The target was a bacterial protein containing an ABM domain, and the binder was a helical minibinder of 89 residues.

Target sequence: MAILMIHDVSDGRLAEYDRVIKALEAAGQGNPPGRLSHVAARKGDGYLVVDVWESQEAFDRFGQTLVPLLEQAGGRVPTPQIHPVHNVIKGA

Starting binder: MDPEIKRLLRELEREMKRHELGFYYYLVFGLVKRVLREGGSEEVRRAILEELRKILRFLRSPGKSKEEIYEFVDRERERFYEEIERVRR

This is the structural model for those sequences.
């Protein structure tokens, strides 16, 4: 079952997000298996990440790589919000 | 790493994956590693053991929804940070 994942990083900086993205790319995980979409946006003094994953299992496997990189970027790793996907409408 | 901590972390990994919560295992594992790297006194060791046992007891209790487990792990990570700061003062 596809899931919606939200990381709301109220005390995070986009420069740190960018470093994590670069580190993921360097580790061969820039396009991790099972992530159907990834959006990062500025929100107040922090940032928001919204992903769609094909399954909970795929997201959990990615955590093995992601969590250490987030911790290296500083601060605590936020607990992700997880919701079952009801519908996805793609743009043109 | 202390053998009992290693043992409890392996048990935690198994329980979290059974509940399809493998991401949260990595959150807890990373926190334990960071705390130990920053200084592992006997008080810190005892706090880690108590935390891991508490989480395991919760996961082994029947009738927990995935949402209840999410909320529990989130609260326990916050409480654990506060406890470590208290123990180190």
């Amino acid at each position: 079952m596809a899931i919606l994942m939200i990381h709301d990083v109220s005390d995070g900086r986009l420069a740190e997000y960018d470093r994590v993205i670069k580190a993921l790319e360097a580790a061969g995980q820039g396009n991790p298996p099972g992530r159907l979409s990834h959006v990062a946006a500025r929100k107040g003094d922090g940032y928001l990440v919204v992903d769609v994953w094909e399954s909970q299992e795929a997201f959990d496997r990615f955590g093995q790589t992601l969590v250490p990189l987030l911790e290296q970027a500083g601060g605590r790793v936020p607990t992700p919000q997880i919701h079952p996907v009801h519908n996805v409408i793609k743009g043109a | 790493m202390d053998p009992e901590i290693k043992r409890l972390l392996r048990e935690l990994e198994r329980e979290m994956k059974r509940h399809e919560l493998g991401f949260y295992y990595y959150l807890v594992f990373g926190l334990v590693k960071r705390v130990l790297r920053e200084g592992g006194s006997e008080e810190v060791r005892r706090a880690i053991l108590e935390e891991l046992r508490k989480i395991l007891r919760f996961l082994r209790s029947p009738g927990k929804s995935k949402e209840e487990i999410y909320e529990f792990v989130d609260r326990e990570r916050e409480r654990f940070y506060e406890e470590i700061e208290r123990v180190r003062r």

The site comprised a target helix running through D60, V67 and E71, a loop from G74 to P80, and the strand residues Q81 and I82. The binder faced it with its second and fourth helices. All structures here were computed, so every effect on binding is a prediction, not a measurement. Below, target residues are labeled as such, and all others belong to the binder.

## Candidate 1

The edits were G to L at position 22 and R to L at position 77. G22's backbone had hydrogen-bonded to target D60, and R77 to target T79 and the backbone of target V77.

The pair was predicted to improve binding and became the best design so far. L22 rested against target D60, while L77 only grazed the loop. Leucine's added surface and greater helix preference at 22 may have outweighed the lost hydrogen bonds.

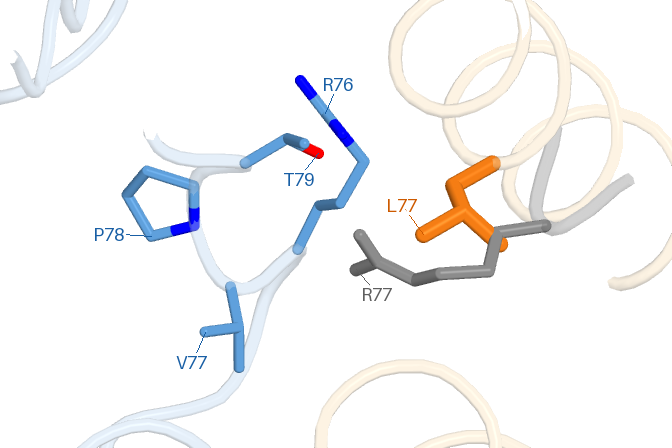
R to L at position 77 beside target R76 to T79, with the old side chain gray, the new one orange and target residues blue. Here and below, any dashes link polar atoms that lie close in one sampled model; the discussion ignores those that don't recur across predictions.

## Candidate 2

Y to I at position 70 came with L to R at position 77. Y70 had lain against target T79, P80 and Q81, while L77 made little contact.

Predicted binding was essentially unchanged, and neither edit was kept. I70 reached target I82 instead, and R77 recovered its hydrogen bonds. Gains and losses may have canceled.

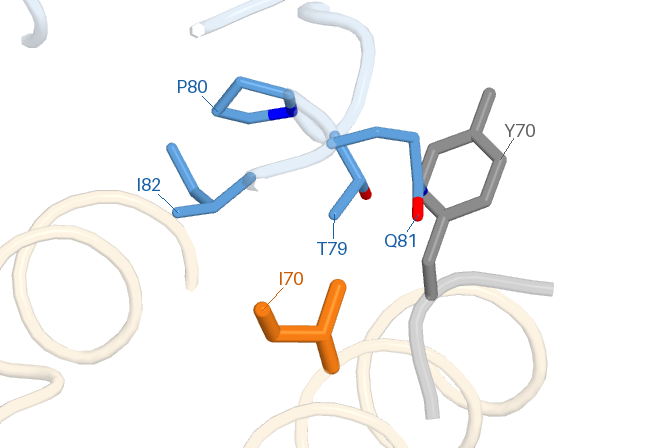
Y to I at position 70, with target T79 to I82.

## Candidate 3

This candidate combined E to I at position 20, R to M at position 34 and E to Q at position 78. E20 had brushed target Q56, while R34 and E78 formed salt bridges with target E71 and R76, respectively.

It was a far poorer predicted binder and could not be placed reliably on the target. Neutralizing both bridging residues together may have been costly.

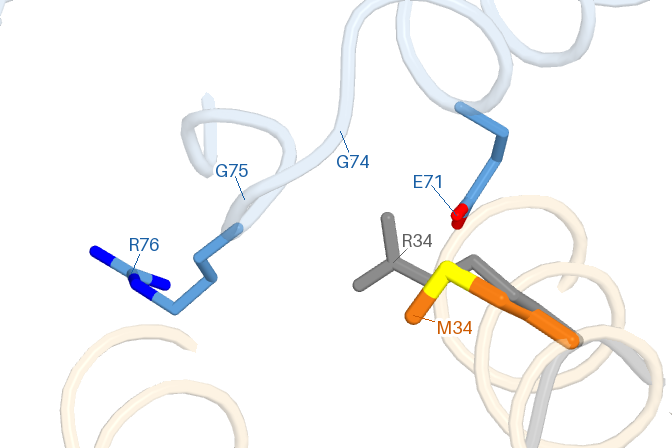
R to M at position 34, overlaid on the earlier pose, with target E71 and G74 to R76.

## Candidate 4

The edits were Y to K at position 26, G to Y at position 30, E to T at position 67 and E to D at position 78. Y26 had covered target D60, G63 and Q64, G30 grazed target E71, and E78 paired with target R76. E67 lacked stable contacts.

The set was predicted to weaken binding greatly, leaving the pose uncertain. Losing a flat ring against the target helix, with new bulk one turn away, could have spoiled the fit.

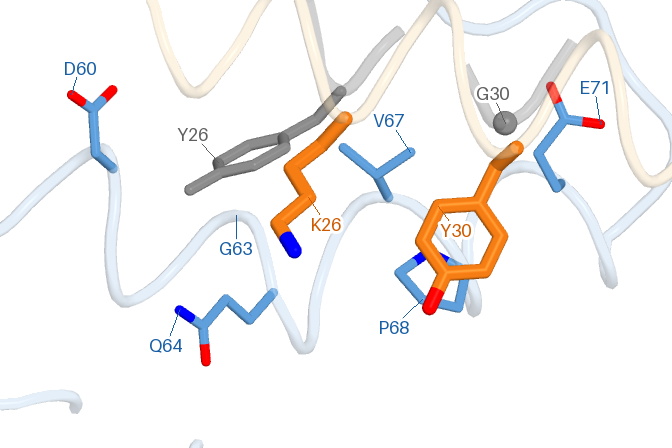
Y to K at position 26 and G to Y at position 30, with target D60, G63, Q64, V67, P68 and E71.

## Candidate 5

M to F at position 16 and L to G at position 22 joined Y to R at position 70 and D to E at position 74. M16 had no lasting target contact, L22 touched target D60, Y70 lay along target T79 to Q81, and D74 bonded to target R76 and T79.

This was a much poorer predicted binder, with no dependable pose. Both interface helices had changed, obscuring the cause.

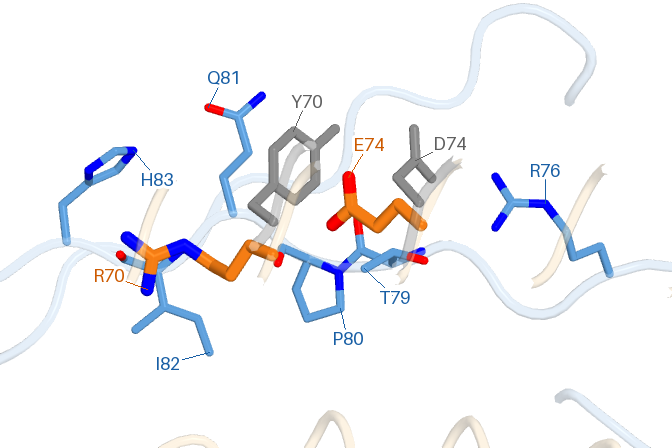
Y to R at position 70 and D to E at position 74, overlaid on the earlier pose, with target R76 and T79 to H83.

## Candidate 6

The edits were Y to I at position 24, Y to I at position 70 and Y to R at position 81. Y24 and Y70 had both met target T79 and P80, with Y24 hydrogen-bonding to that proline's backbone. Y81 had no steady partner.

Together they were predicted to impair binding. I24 still touched target P80 but lacked a hydroxyl for the bond, I70 met target I82, and R81 brought positive charge beside target R76. The missing bond and the repulsion were plausible costs.

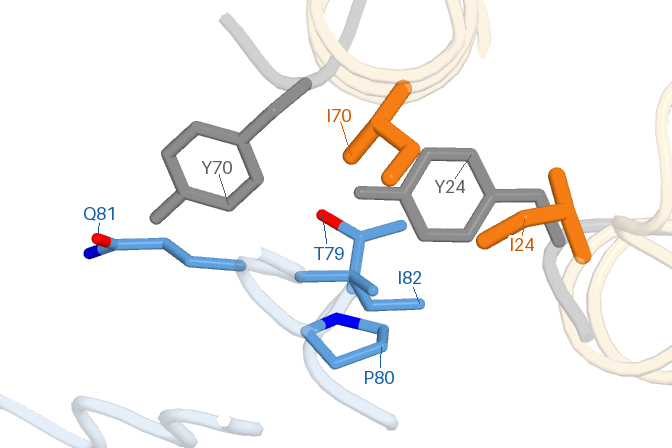
Y to I at positions 24 and 70, with target T79 to I82.

## Candidate 7

This candidate carried L to K at position 27, G to E at position 30, L to F at position 77 and E to S at position 78. L27 had nestled against target V67, V77 and T79, and E78 paired with target R76. G30 and L77 made only glancing contact.

It was a poorer predicted binder. K27 hydrogen-bonded to the backbone of target V77 and E30 reached target V67, P68 and E71, but F77 and S78 held no contacts. Placing charges near hydrophobic valines while losing a salt bridge probably hurt.

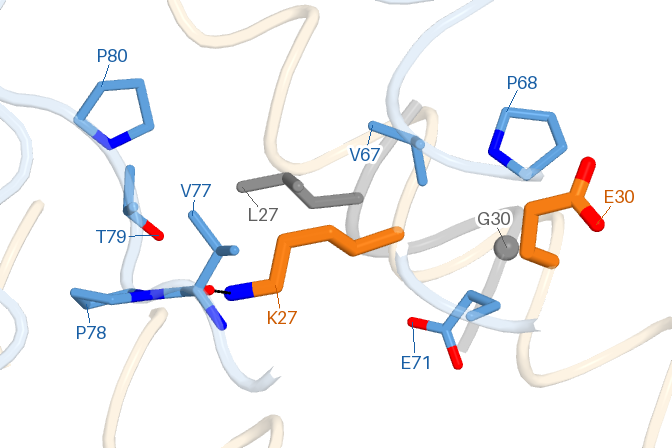
L to K at position 27 and G to E at position 30, with target V67, P68, E71 and V77 to P80.

## Candidate 8

A to I at position 47 and E to R at position 51 accompanied Y to I at position 70. Of these, only Y70 had engaged the target, at T79 to Q81.

The edits were predicted to leave binding about the same and were not retained. I70 again met target I82, while I47 and R51 stayed off the interface. Position 70 apparently tolerated a smaller hydrophobic side chain.

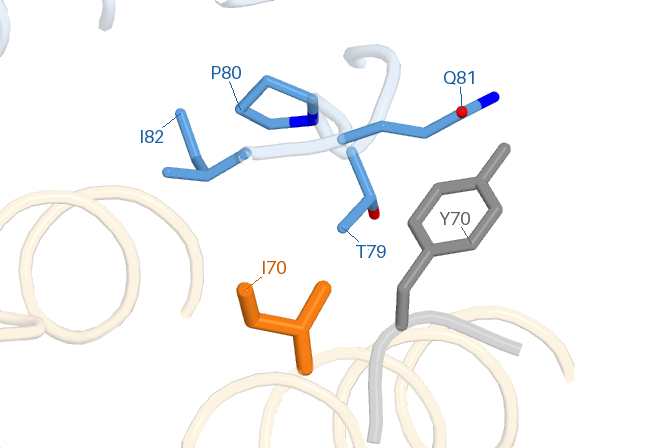
Y to I at position 70, near target T79, P80, Q81 and I82.

## Candidate 9

The edits were L to I at position 52 and L to R at position 77. L52 had no regular target contact, and L77 skimmed target R76 and T79.

The pair was predicted to weaken binding, although R77 regained its hydrogen bonds to target V77 and T79. The contacts did not explain this. Branched I52 may have suited the binder's third helix less well.

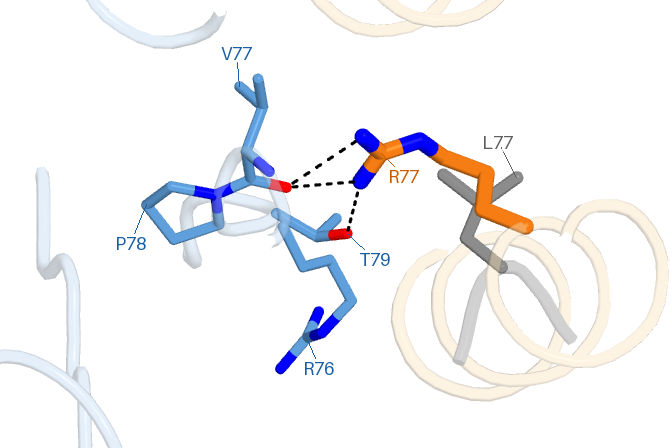
L to R at position 77, with target R76 to T79.

## Candidate 10

L to Q at position 21 and L to V at position 31 came with R to G at position 34 and E to K at position 67. L21 had leaned on target I82, L31 and R34 both bonded to target E71, and E67 had no stable partner.

The result was a poorer predicted binder. Q21 only brushed target I82, and the other new residues made no lasting contact. Loosening both ends of the interface was a likely cause.

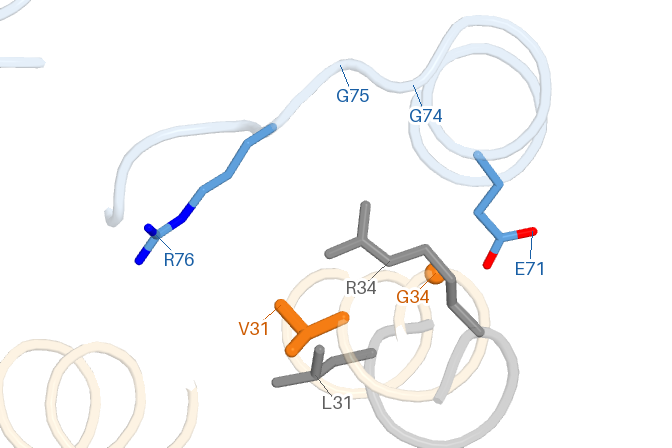
R to G at position 34 and L to V at position 31, with target E71 and G74 to R76.

## Candidate 11

L to G at position 22 was paired with Y to I at position 70. L22 had touched target D60, and Y70 target T79 to Q81.

These edits were predicted to impair binding severely, and no reliable pose emerged. Because I70 had been tolerated in candidates 2 and 8, suspicion fell on the flexible glycine, at least alongside L77.

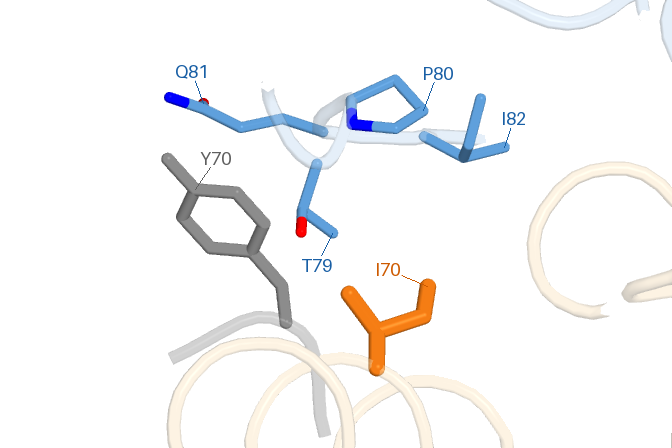
Y to I at position 70, beside target T79 to I82.

## Candidate 12

The edits were M to L at position 16, R to N at position 34 and L to R at position 77. M16 had been off the interface, R34 bonded to target E71 and the backbone of target G75, and L77 skimmed the loop.

This was a better predicted binder and became the best design so far. N34 scarcely reached target E71 and L16 made no contact, while R77 hydrogen-bonded to target V77 and T79 despite the like charge of target R76. R77 had brought no gain in candidates 2 and 9, so those bonds alone could not explain the result.

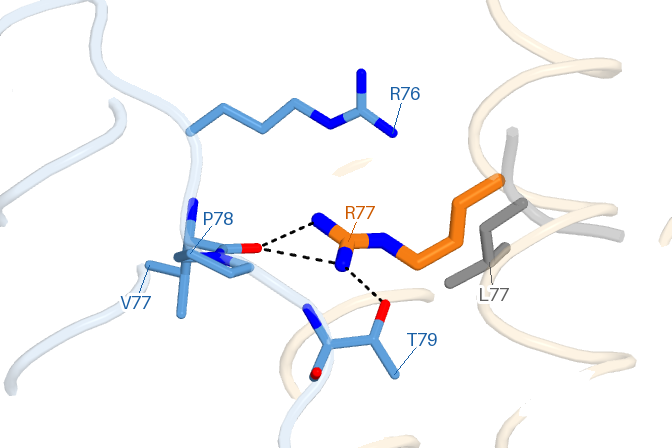
L to R at position 77, near target R76, V77, P78 and T79.

## Candidate 13

This candidate combined F to N at position 23, Y to L at position 70 and R to T at position 77. F23 had sat among target F59, G63, V77 and P80, while Y70 and R77 engaged the loop around target T79.

Binding was predicted to weaken sharply, with no trustworthy pose. A small polar residue probably filled F23's hydrophobic niche poorly, though the other edits may have contributed.

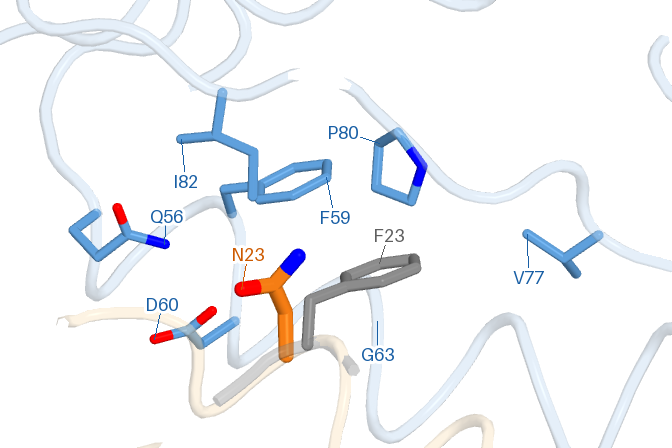
F to N at position 23, overlaid on the earlier pose, with target Q56, F59, D60, G63, V77, P80 and I82.

## Candidate 14

Y to L at position 24 and Y to L at position 26 joined R to H at position 77. Y24 had bonded to target P80, Y26 spanned target D60 to V67, and R77 bonded to target V77 and T79.

The variant was a far poorer predicted binder whose placement was uncertain. Leucine offers neither tyrosine's flat face nor its hydroxyl, which may have mattered at both positions.

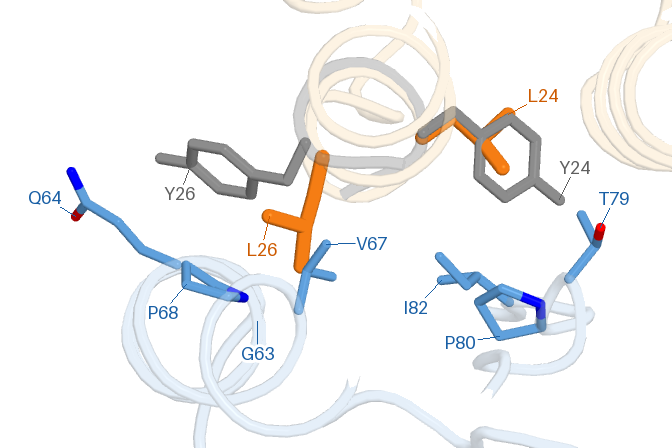
Y to L at positions 24 and 26, overlaid on the earlier pose, with target G63, Q64, V67, P68, T79, P80 and I82.

## Candidate 15

The edits were L to R at position 22, Y to R at position 24 and N to L at position 34. L22 had rested on target D60 and Y24 on target T79 and P80, while N34 grazed target E71.

They were predicted to impair binding heavily, and the pose was unresolved. Long, charged side chains on either side of F23 may have disrupted the close packing there.

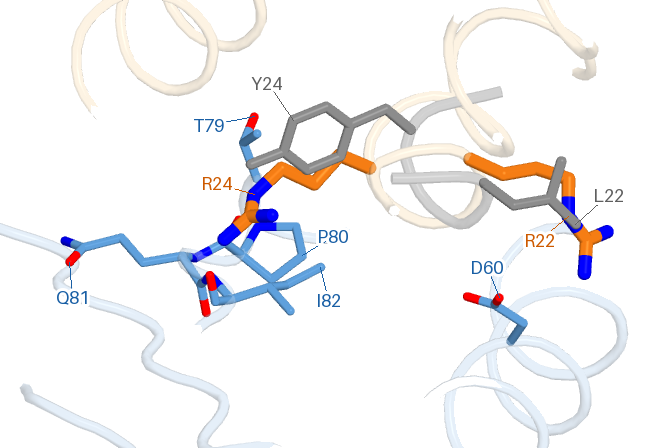
L to R at position 22 and Y to R at position 24, overlaid on the earlier pose, with target D60 and T79 to I82.

## Candidate 16

This candidate carried L to V at position 22, N to I at position 34 and R to I at position 77. L22 had contacted target D60, N34 brushed target E71, and R77 bonded to target V77 and T79.

It was a much poorer predicted binder, without a credible pose. Each new side chain branches close to the backbone, which may have strained the helices.

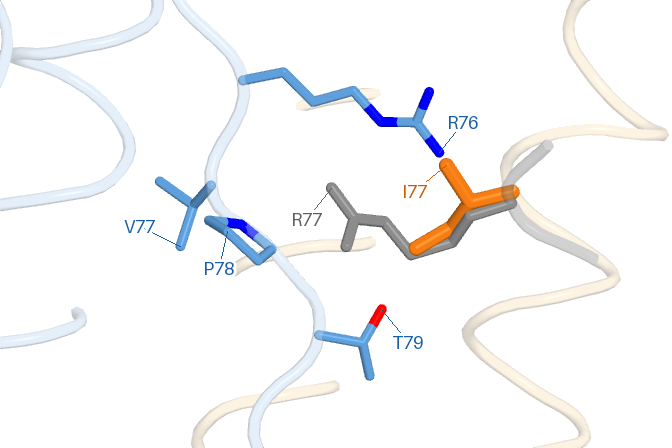
R to I at position 77, overlaid on the earlier pose, with target R76 to T79.

## Candidate 17

The edits were L to N at position 31, K to A at position 66 and R to E at position 77. L31 and K66 had lightly touched target E71 and I82, respectively, and R77 bonded to the loop.

The set was predicted to weaken binding drastically, with no reliable placement. Glutamate cannot donate a hydrogen bond to the backbone of target V77, but neither could the tolerated leucine. Its charge, or N31's effect on the fold, may have mattered more.

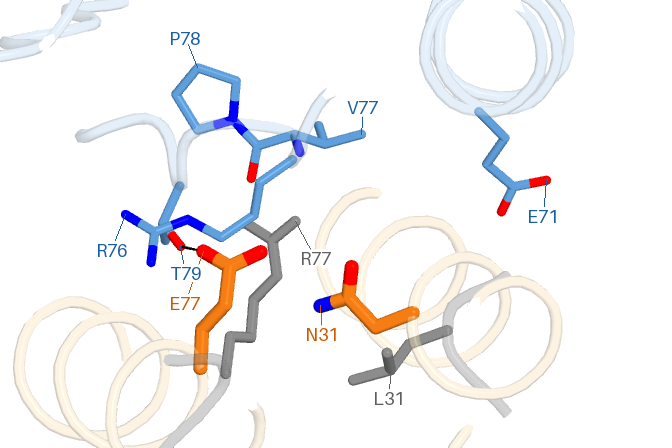
R to E at position 77 and L to N at position 31, with target E71 and R76 to T79.

## Candidate 18

N to R at position 34 came with R to E at position 57, S to E at position 61 and F to V at position 72. N34 had just reached target E71, and the others lacked steady contacts.

The combination was predicted to strengthen binding and became the best design so far. R34 formed a salt bridge with target E71, lay against target G74 and hydrogen-bonded to the backbone of target G75. Arginine's reach and charge plausibly helped, though the remaining edits, still off the interface, could have acted indirectly.

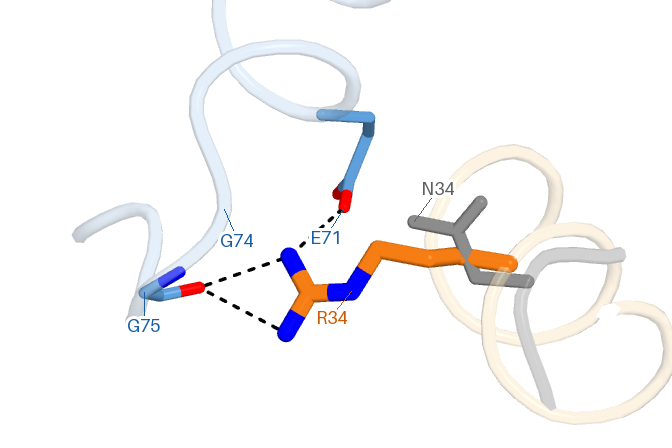
N to R at position 34, with target E71, G74 and G75.

## Candidate 19

The edits were Y to N at position 26, R to Y at position 34 and E to W at position 82. Y26 had covered target D60, G63, Q64 and V67, R34 bonded to target E71 and G75, and E82 grazed target R76.

This was a far poorer predicted binder. N26 made only a hydrogen bond to the backbone of target D60, while Y34 and W82 held no contacts. Losing both ring packing and a salt bridge probably loosened the hold on the target helix.

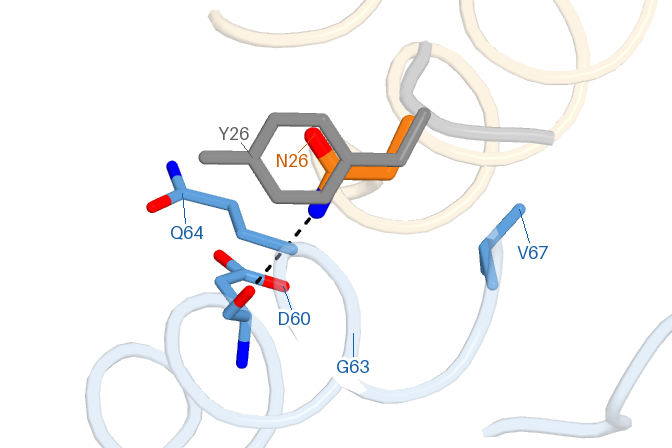
Y to N at position 26, with target D60, G63, Q64 and V67.

## What the target wants

Candidate 18 was the best overall and a far better predicted binder than the start, with a confidently modeled interface. It differed from the start at L16, L22, E57, E61 and V72, of which only L22 touched the target.

Final binder: MDPEIKRLLRELERELKRHELLFYYYLVFGLVKRVLREGGSEEVRRAILEELRKILEFLREPGKSKEEIYEVVDRERERFYEEIERVRR

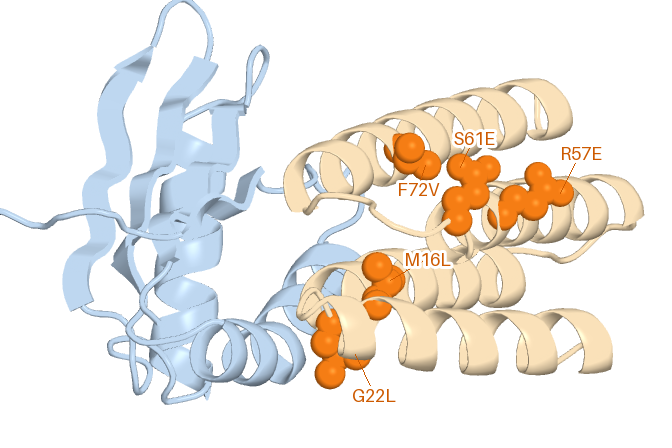
The final complex, with the target pale blue, the binder pale orange and side chains that differ from the start as orange spheres.

The predictions favored an aromatic, hydrophobic center on the binder's second helix. F23 fitted among target F59, G63, L66, V67 and P80, flanked by L22 on target D60 and L27 on target V67 and T79. Y24 and Y26 combined ring packing with hydrogen bonds to the backbone of target P80 and to target Q64, respectively. Every candidate replacing one of these five was a poorer predicted binder, though always with other edits present.

Around that center, the models favored complementary polar groups: R34 for target E71, D74 for target T79, and E78 and E85 for target R76, against which Y81 also packed. R77 bonded to target V77 and T79. There was some latitude, since successful candidates also carried N34 or L77, and position 70 tolerated isoleucine.

The predictions argued against trading the central rings for smaller or charged side chains, returning glycine to position 22, crowding target R76 with further positive charge, or removing several polar anchors at once.